# Fitting a minibinder to a greasy loop with a charged rim

This site on a cytosolic protein from Fictibacillus sets hydrophobic loop and helix residues beside arginines and lysines. A binder has to cover the greasy surface without leaving those charges deprived of both water and partners. The structures and binding effects described here are all computed, not measured.

The target sequence: MLRRLQNVLKNNSETSENHYDPLLRTPYFKANRTSVMDALEDLVRQKQNYKLLGSSRERGEFSFQVTSPRKAFVVVTATTLRPYRTAIDFNVSTESALPVDFGYSKKVIANVTEELKGKLEYIGTSLMENN

The 73-residue starting minibinder: GPSEEAFRELKRSFDRNPASYFADVLKEIGLEYDADELYEIAREFLERKESGDAKRVVEELVEELERRYEERQ

Predicted starting complex, target first:
């Protein structure tokens, strides 16, 4: 079963709107892009194992490195669909020669998402369409 | 080369931290292992391998874990 093994046999995880894995579906927050970028900056500042790499508030892009327990590169894209409805997408890669990360990149997405839920009002997944 | 490097890294890096992430992912595909049990099985499996493609070695490990799980059922 190829799909069953994808999370074991890769070193990258990415969210998407209709991801087959519910834990990798794009999370949405009741916030504007500015608030999301502020929350991401606060998060990276607060966590000793996160190192800021770059940000663009104009494009809603934010990147940082997780330095422990395993090195990972995180790219976050914030897309405001309408006032107070912002999608936050993650792309996480492990920084090693190993082509398999045993689920670490997915765990990083889950961890960062949970931290953001502590700073922003979470409203669900798969909300690209206006409901 | 890169294949040998990945294989050496696989053997060197597998400790109880990756075992816990691995257990979480295996549970999602229906293979519920305790992380300590998984670590011991995977460690013994990896120590017996002398060479190989890292991704293929992990596939073989999953196949072994699947066989063991079915036997417990």
């Amino acid at each position: 079963m190829l799909r069953r093994l994808q999370n074991v046999l890769k070193n990258n995880s990415e969210t998407s709107e209709n991801h087959y894995d519910p834990l990798l579906r794009t999370p949405y927050f009741k916030a504007n892009r500015t608030s999301v970028m502020d929350a991401l900056e606060d998060l990276v500042r607060q966590k000793q194992n996160y190192k800021l790499l770059g940000s663009s508030r104009e494009r809603g892009e934010f990147s940082f490195q997780v330095t422990s327990p395993r090195k990972a590169f995180v790219v976050v894209t914030a897309t405001t669909l309408r006032p107070y409805r912002t999608a936050i997408d993650f792309n996480v890669s492990t920084e090693s020669a190993l082509p398999v990360d045993f689920g670490y990149s997915k765990k990083v997405i889950a961890n960062v998402t949970e931290e953001l839920k502590g700073k922003l009002e979470y409203i669900g997944t798969s909300l690209m369409e206006n409901n | 080369g890169p294949s040998e490097e990945a294989f050496r890294e696989l053997k060197r890096s597998f400790d109880r931290n990756p075992a816990s992430y691995f257990a979480d992912v295996l549970k999602e595909i229906g293979l519920e292992y305790d992380a300590d049990e998984l670590y011991e099985i995977a460690r013994e499996f990896l120590e017996r391998k002398e060479s190989g493609d890292a991704k293929r070695v992990v596939e073989e490990l999953v196949e072994e874990l699947e066989r063991r799980y079915e036997e417990r059922q």

Residues belong to the binder unless assigned to the target. Initially, Leu10, Phe14, Phe22 and Val58 gather around target Phe102, while helix 4 lies against target Leu5 and Leu9.

## Helix 2 and its surroundings

Given glycine in place of Ala6, glutamate in place of Pro18 and Val25, and asparagine in place of Ala23, the binder is expected to bind worse. No reliable complex emerges. Val25 rests against target Val8, so burying a charge there may contribute.

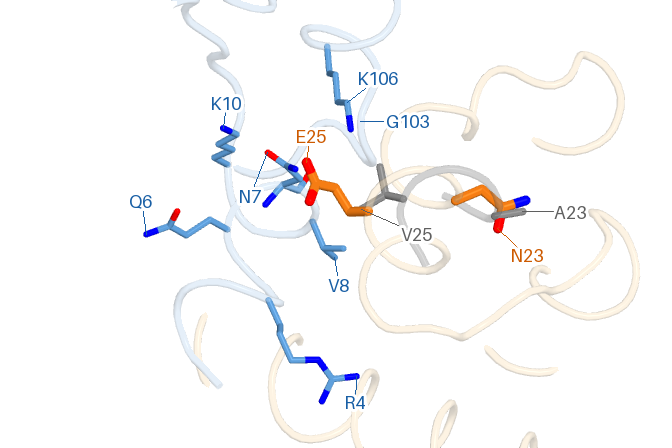
Glutamate replacing Val25 and asparagine replacing Ala23, overlaid on the earlier pose near target Asn7 and Val8, with old side chains gray, new ones orange and target residues blue. Throughout, dashed lines are the polar contacts of just the one model drawn; some don't hold up in repeat predictions, and the text doesn't count them.

According to the prediction, a variant with leucine in place of Ser13 and Glu50, asparagine in place of Ile29 and tyrosine in place of Ala35 binds far worse than the start. Its placement is uncertain, but losing Ile29's packing against target Arg4 is a plausible cost.

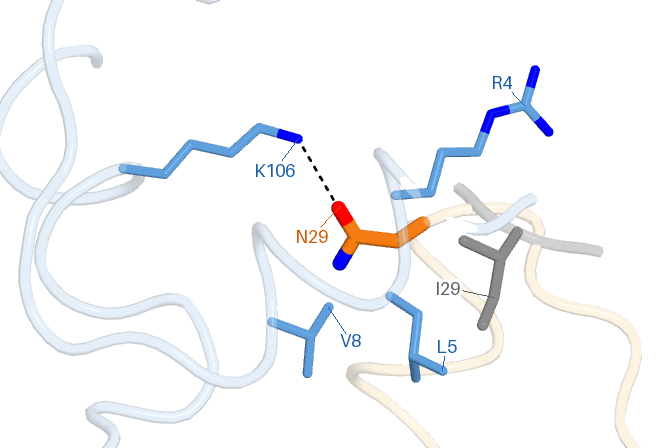
Asparagine replacing Ile29, near target Arg4, Leu5 and Val8.

When you put methionine in place of Phe14, histidine in place of Tyr21, phenylalanine in place of Asp24 and asparagine in place of Glu59, predicted affinity falls sharply. The original residues meet target Phe102, Tyr104, Lys107 and Leu9; without a dependable structure, the damage cannot be located.

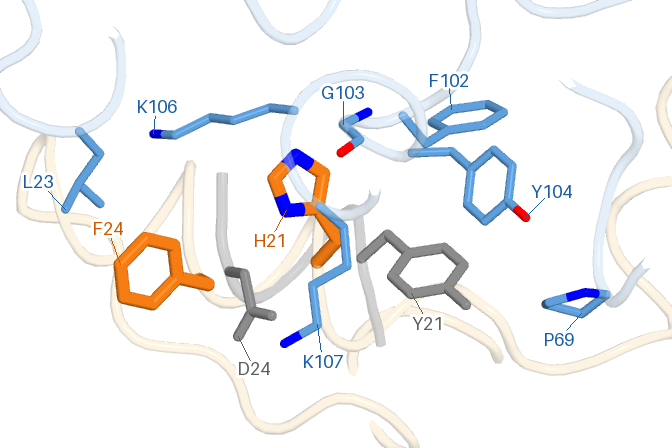
Histidine replacing Tyr21 and phenylalanine replacing Asp24, overlaid on the earlier pose near target Tyr104 and Lys107.

## Along the target's loops

Methionine in place of Glu9 is predicted to reduce affinity relative to the start, still the best design so far. Glu9 only grazes target Leu98 and the variant cannot be placed reliably, so contacts do not explain this.

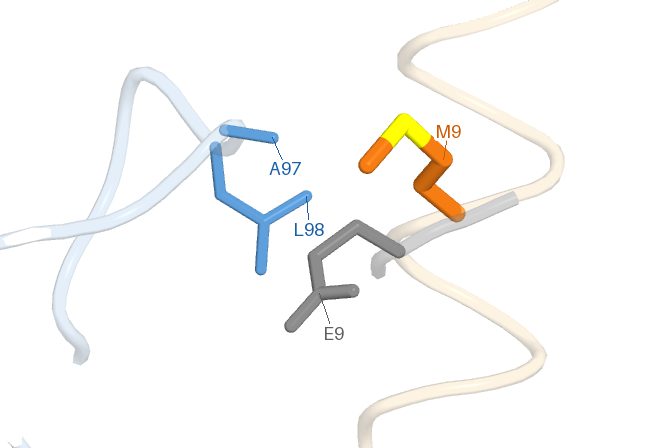
Methionine replacing Glu9, beside target Ala97 and Leu98.

Given isoleucine in place of Asn17 and threonine in place of Pro18, the binder is expected to bind far better. Ile17 settles against target Pro69, which asparagine hardly reaches. Where proline leans on target Arg70, Thr18 hydrogen-bonds to it and also touches target Phe102. A hydroxyl and a methyl seem suited to this polar–greasy boundary, though either edit could drive the gain. Both carry forward.

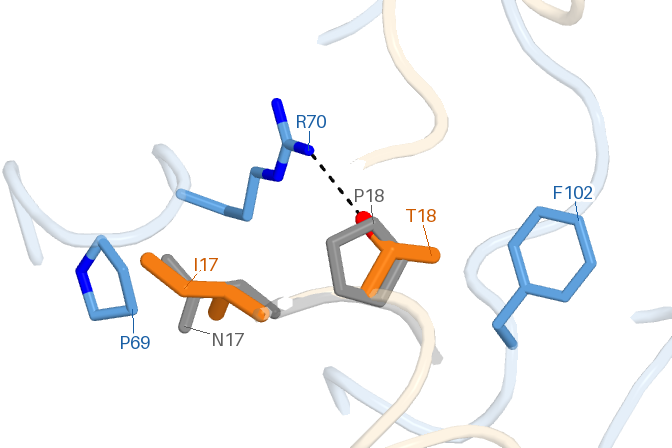
Isoleucine replacing Asn17 and threonine replacing Pro18, with target Pro69, Arg70 and Phe102.

In the prediction, the variant with alanine in place of Ser13 and valine in place of Phe14 binds about as well as the best design so far. A backbone hydrogen bond from position 13 to target Arg70 disappears, but valine still reaches target Phe102. Neither edit is kept.

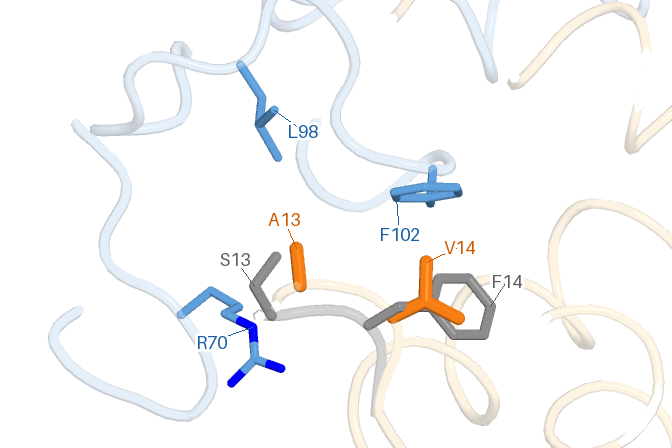
Alanine replacing Ser13 and valine replacing Phe14, with target Arg70, Leu98 and Phe102.

Put valine in place of Leu10, and computed affinity falls. The shorter side chain still meets target Phe102, perhaps less snugly, while hydrogen bonds from Ser13 to target Arg70 and Lys55 to target Leu9 disappear. Leucine stays.

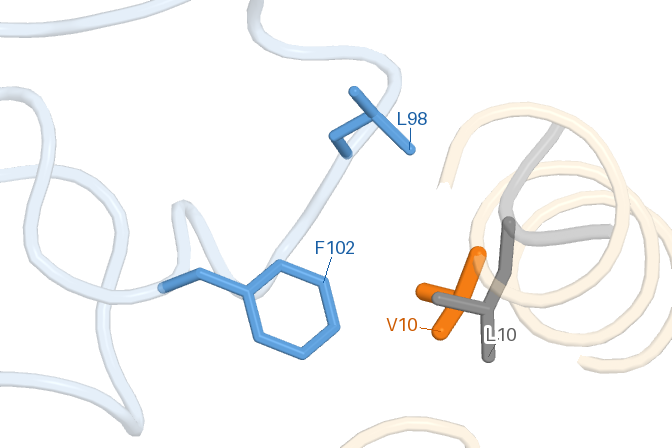
Valine replacing Leu10, beside target Leu98 and Phe102.

Serine in place of Val25 is predicted to enhance affinity. Valine lies against target Asn7 and Val8; serine instead hydrogen-bonds to the backbone of target Phe102, while Ile17 and Tyr21 gain contact with target Arg70. Satisfying a backbone polar group apparently outweighs the lost packing. Ser25 is kept.

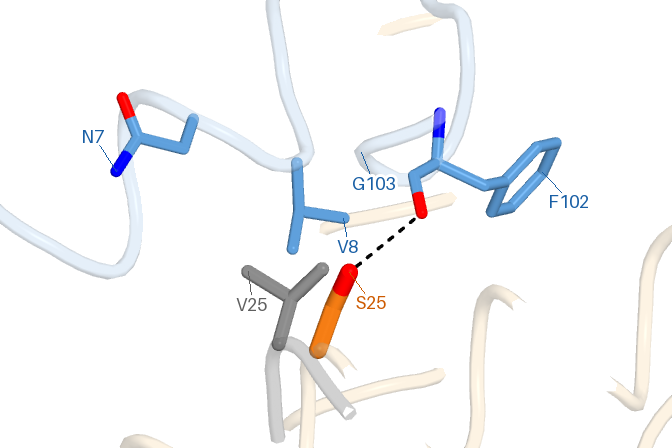
Serine replacing Val25, among target Asn7, Val8, Phe102 and Gly103.

## Helix 3, behind the interface

Given proline in place of Ala35, the binder is expected to bind much as before. Neither residue steadily touches the target, and a new salt bridge between Glu66 and target Arg4 brings no evident benefit. Alanine stays.

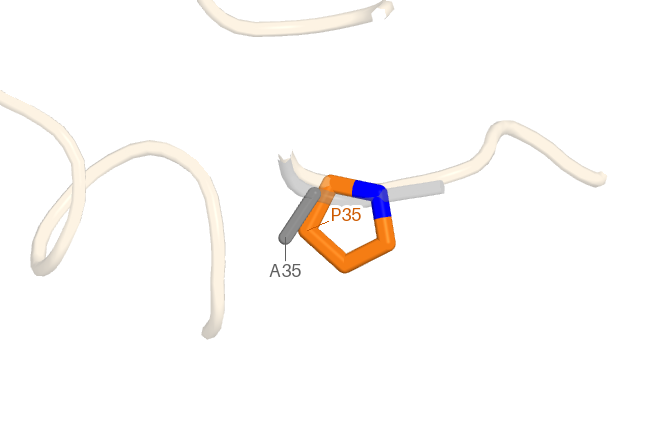
Proline replacing Ala35, with no target residue close enough to draw.

## The basic rim and its neighbors

According to the prediction, the variant with serine in place of Gly1, valine in place of Ala6, aspartate in place of Tyr21 and isoleucine in place of Val62 binds better. Tyrosine's packing against target Arg70, Phe102 and Tyr104 gives way to salt bridges with target Arg70 and Lys107, although Asp15 and Thr18 lose their bonds to that arginine. Position 62 moves from target Leu5 to target Leu9, while positions 1 and 6 make little or no contact. Charge pairing is an attractive explanation, but no edit is isolated. All four carry forward.

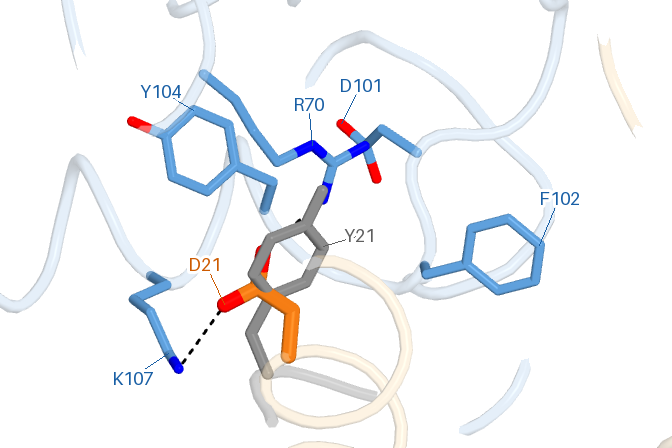
Aspartate replacing Tyr21, near target Arg70, Tyr104 and Lys107.

When you put tyrosine in place of Asp24 and asparagine in place of Ser25, modelled affinity falls. Tyr24 trades a salt bridge with target Lys107 for contact with target Leu23. Asn25 retains the bond to target Phe102 and touches target Val8, so the lost charge pair seems the likelier cause.

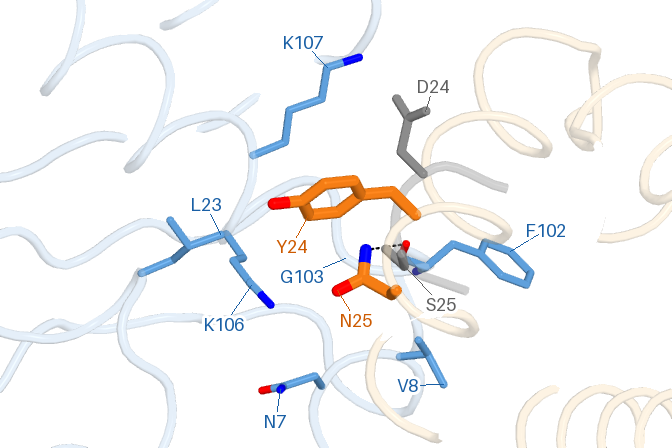
Tyrosine replacing Asp24 and asparagine replacing Ser25, with target Leu23, Phe102 and Lys107.

Histidine in place of both Asp21 and Lys55 is predicted to reduce affinity. His55 keeps lysine's contacts with target Pro99 and Val100 and adds a hydrogen bond to target Leu9's backbone. His21 rests on target Tyr104 without aspartate's salt bridges, which probably costs more. Neither is kept.

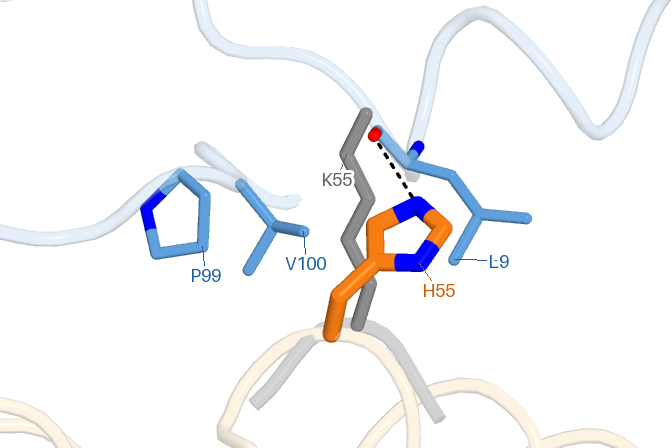
Histidine replacing Lys55, beside target Leu9, Pro99 and Val100.

## Around the hydrophobic patch

Given proline in place of Glu9 and tyrosine in place of Leu26, the binder is expected to bind far worse. Glu9 by now packs against target Leu98, which proline merely brushes; Tyr26 reaches target Leu5, where leucine has no steady contact. Proline may disrupt helix 1, or tyrosine may crowd the interface.

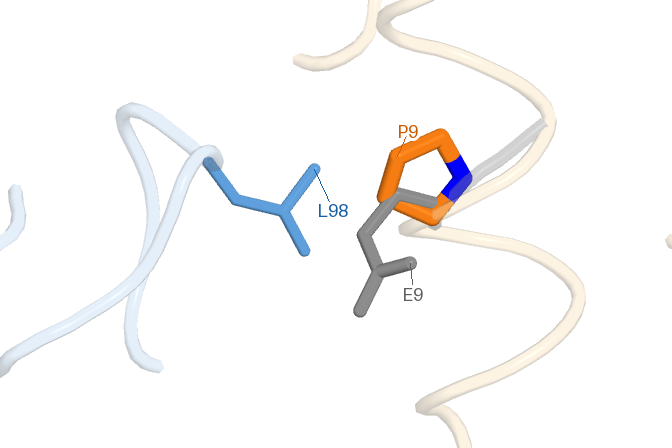
Proline replacing Glu9, beside target Leu98.

In the prediction, the variant with glutamate in place of Asp21 and valine in place of Ile62 binds far worse. The binder shifts: Glu21 pairs with target Lys107 but loses target Arg70, as does Ile17, and Val62 leaves target Leu9 for target Leu5 and Gln6. Side-chain length may matter at either position.

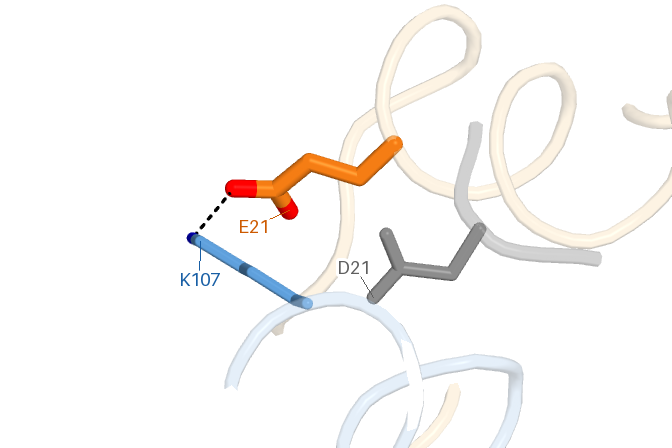
Glutamate replacing Asp21 near target Lys107, with the earlier binder overlaid on the new pose.

Put valine in place of Leu26, and predicted affinity roughly holds. Neither side chain steadily contacts the target, which may explain the tolerance. Leucine stays.

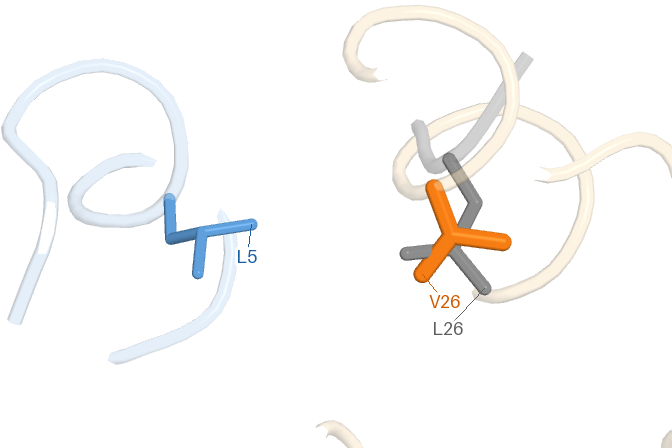
Valine replacing Leu26, near target Leu5.

Isoleucine in place of Thr18 and Glu28, with tryptophan in place of Val58 and leucine in place of Glu59, is predicted to reduce affinity greatly. No trustworthy complex results. Tryptophan may overfill Val58's space against target Leu9 and Phe102, and isoleucine cannot reproduce Glu28's salt bridge to target Lys106.

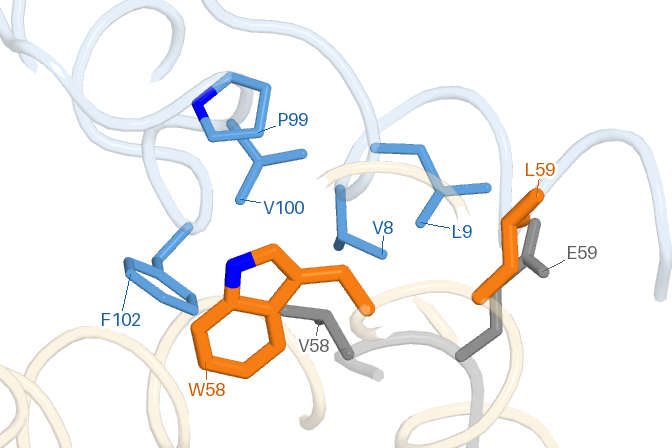
Tryptophan replacing Val58 and leucine replacing Glu59, near target Leu9, Val100 and Phe102.

## The whole interface

The best design overall carries Ser1, Val6, Ile17, Thr18, Asp21, Ser25 and Ile62. It is predicted to bind far better than the start, through a confidently modelled interface.

Its sequence: SPSEEVFRELKRSFDRITASDFADSLKEIGLEYDADELYEIAREFLERKESGDAKRVVEELIEELERRYEERQ

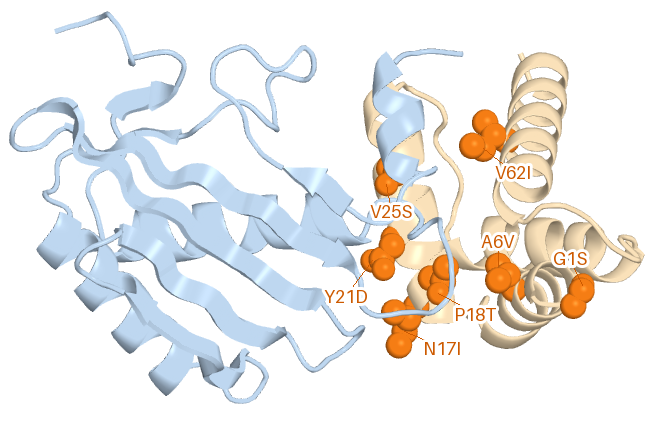
The final complex, with the target pale blue, the binder pale orange and side chains that differ from the start as orange spheres.

The predictions favor hydrophobic cover for target Phe102 and Leu9, supplied by Leu10, Phe14, Phe22, Val58 and Ile62. Valine appears tolerable at 14 but is worse than leucine at 10. Along helix 2, they favor a hydrophobe at 17 against target Pro69, threonine at 18, serine at 25 for the target's backbone, and carboxylates at 21, 24 and 28 facing target Arg70, Lys107 and Lys106. Of these helix 2 preferences, only serine is tested alone.

They disfavor methionine at 9 and, on the weaker evidence of combined edits, proline within helix 1, bulk at 58, charge at 25, and lengthening Asp21 or removing the acids that face the basic rim.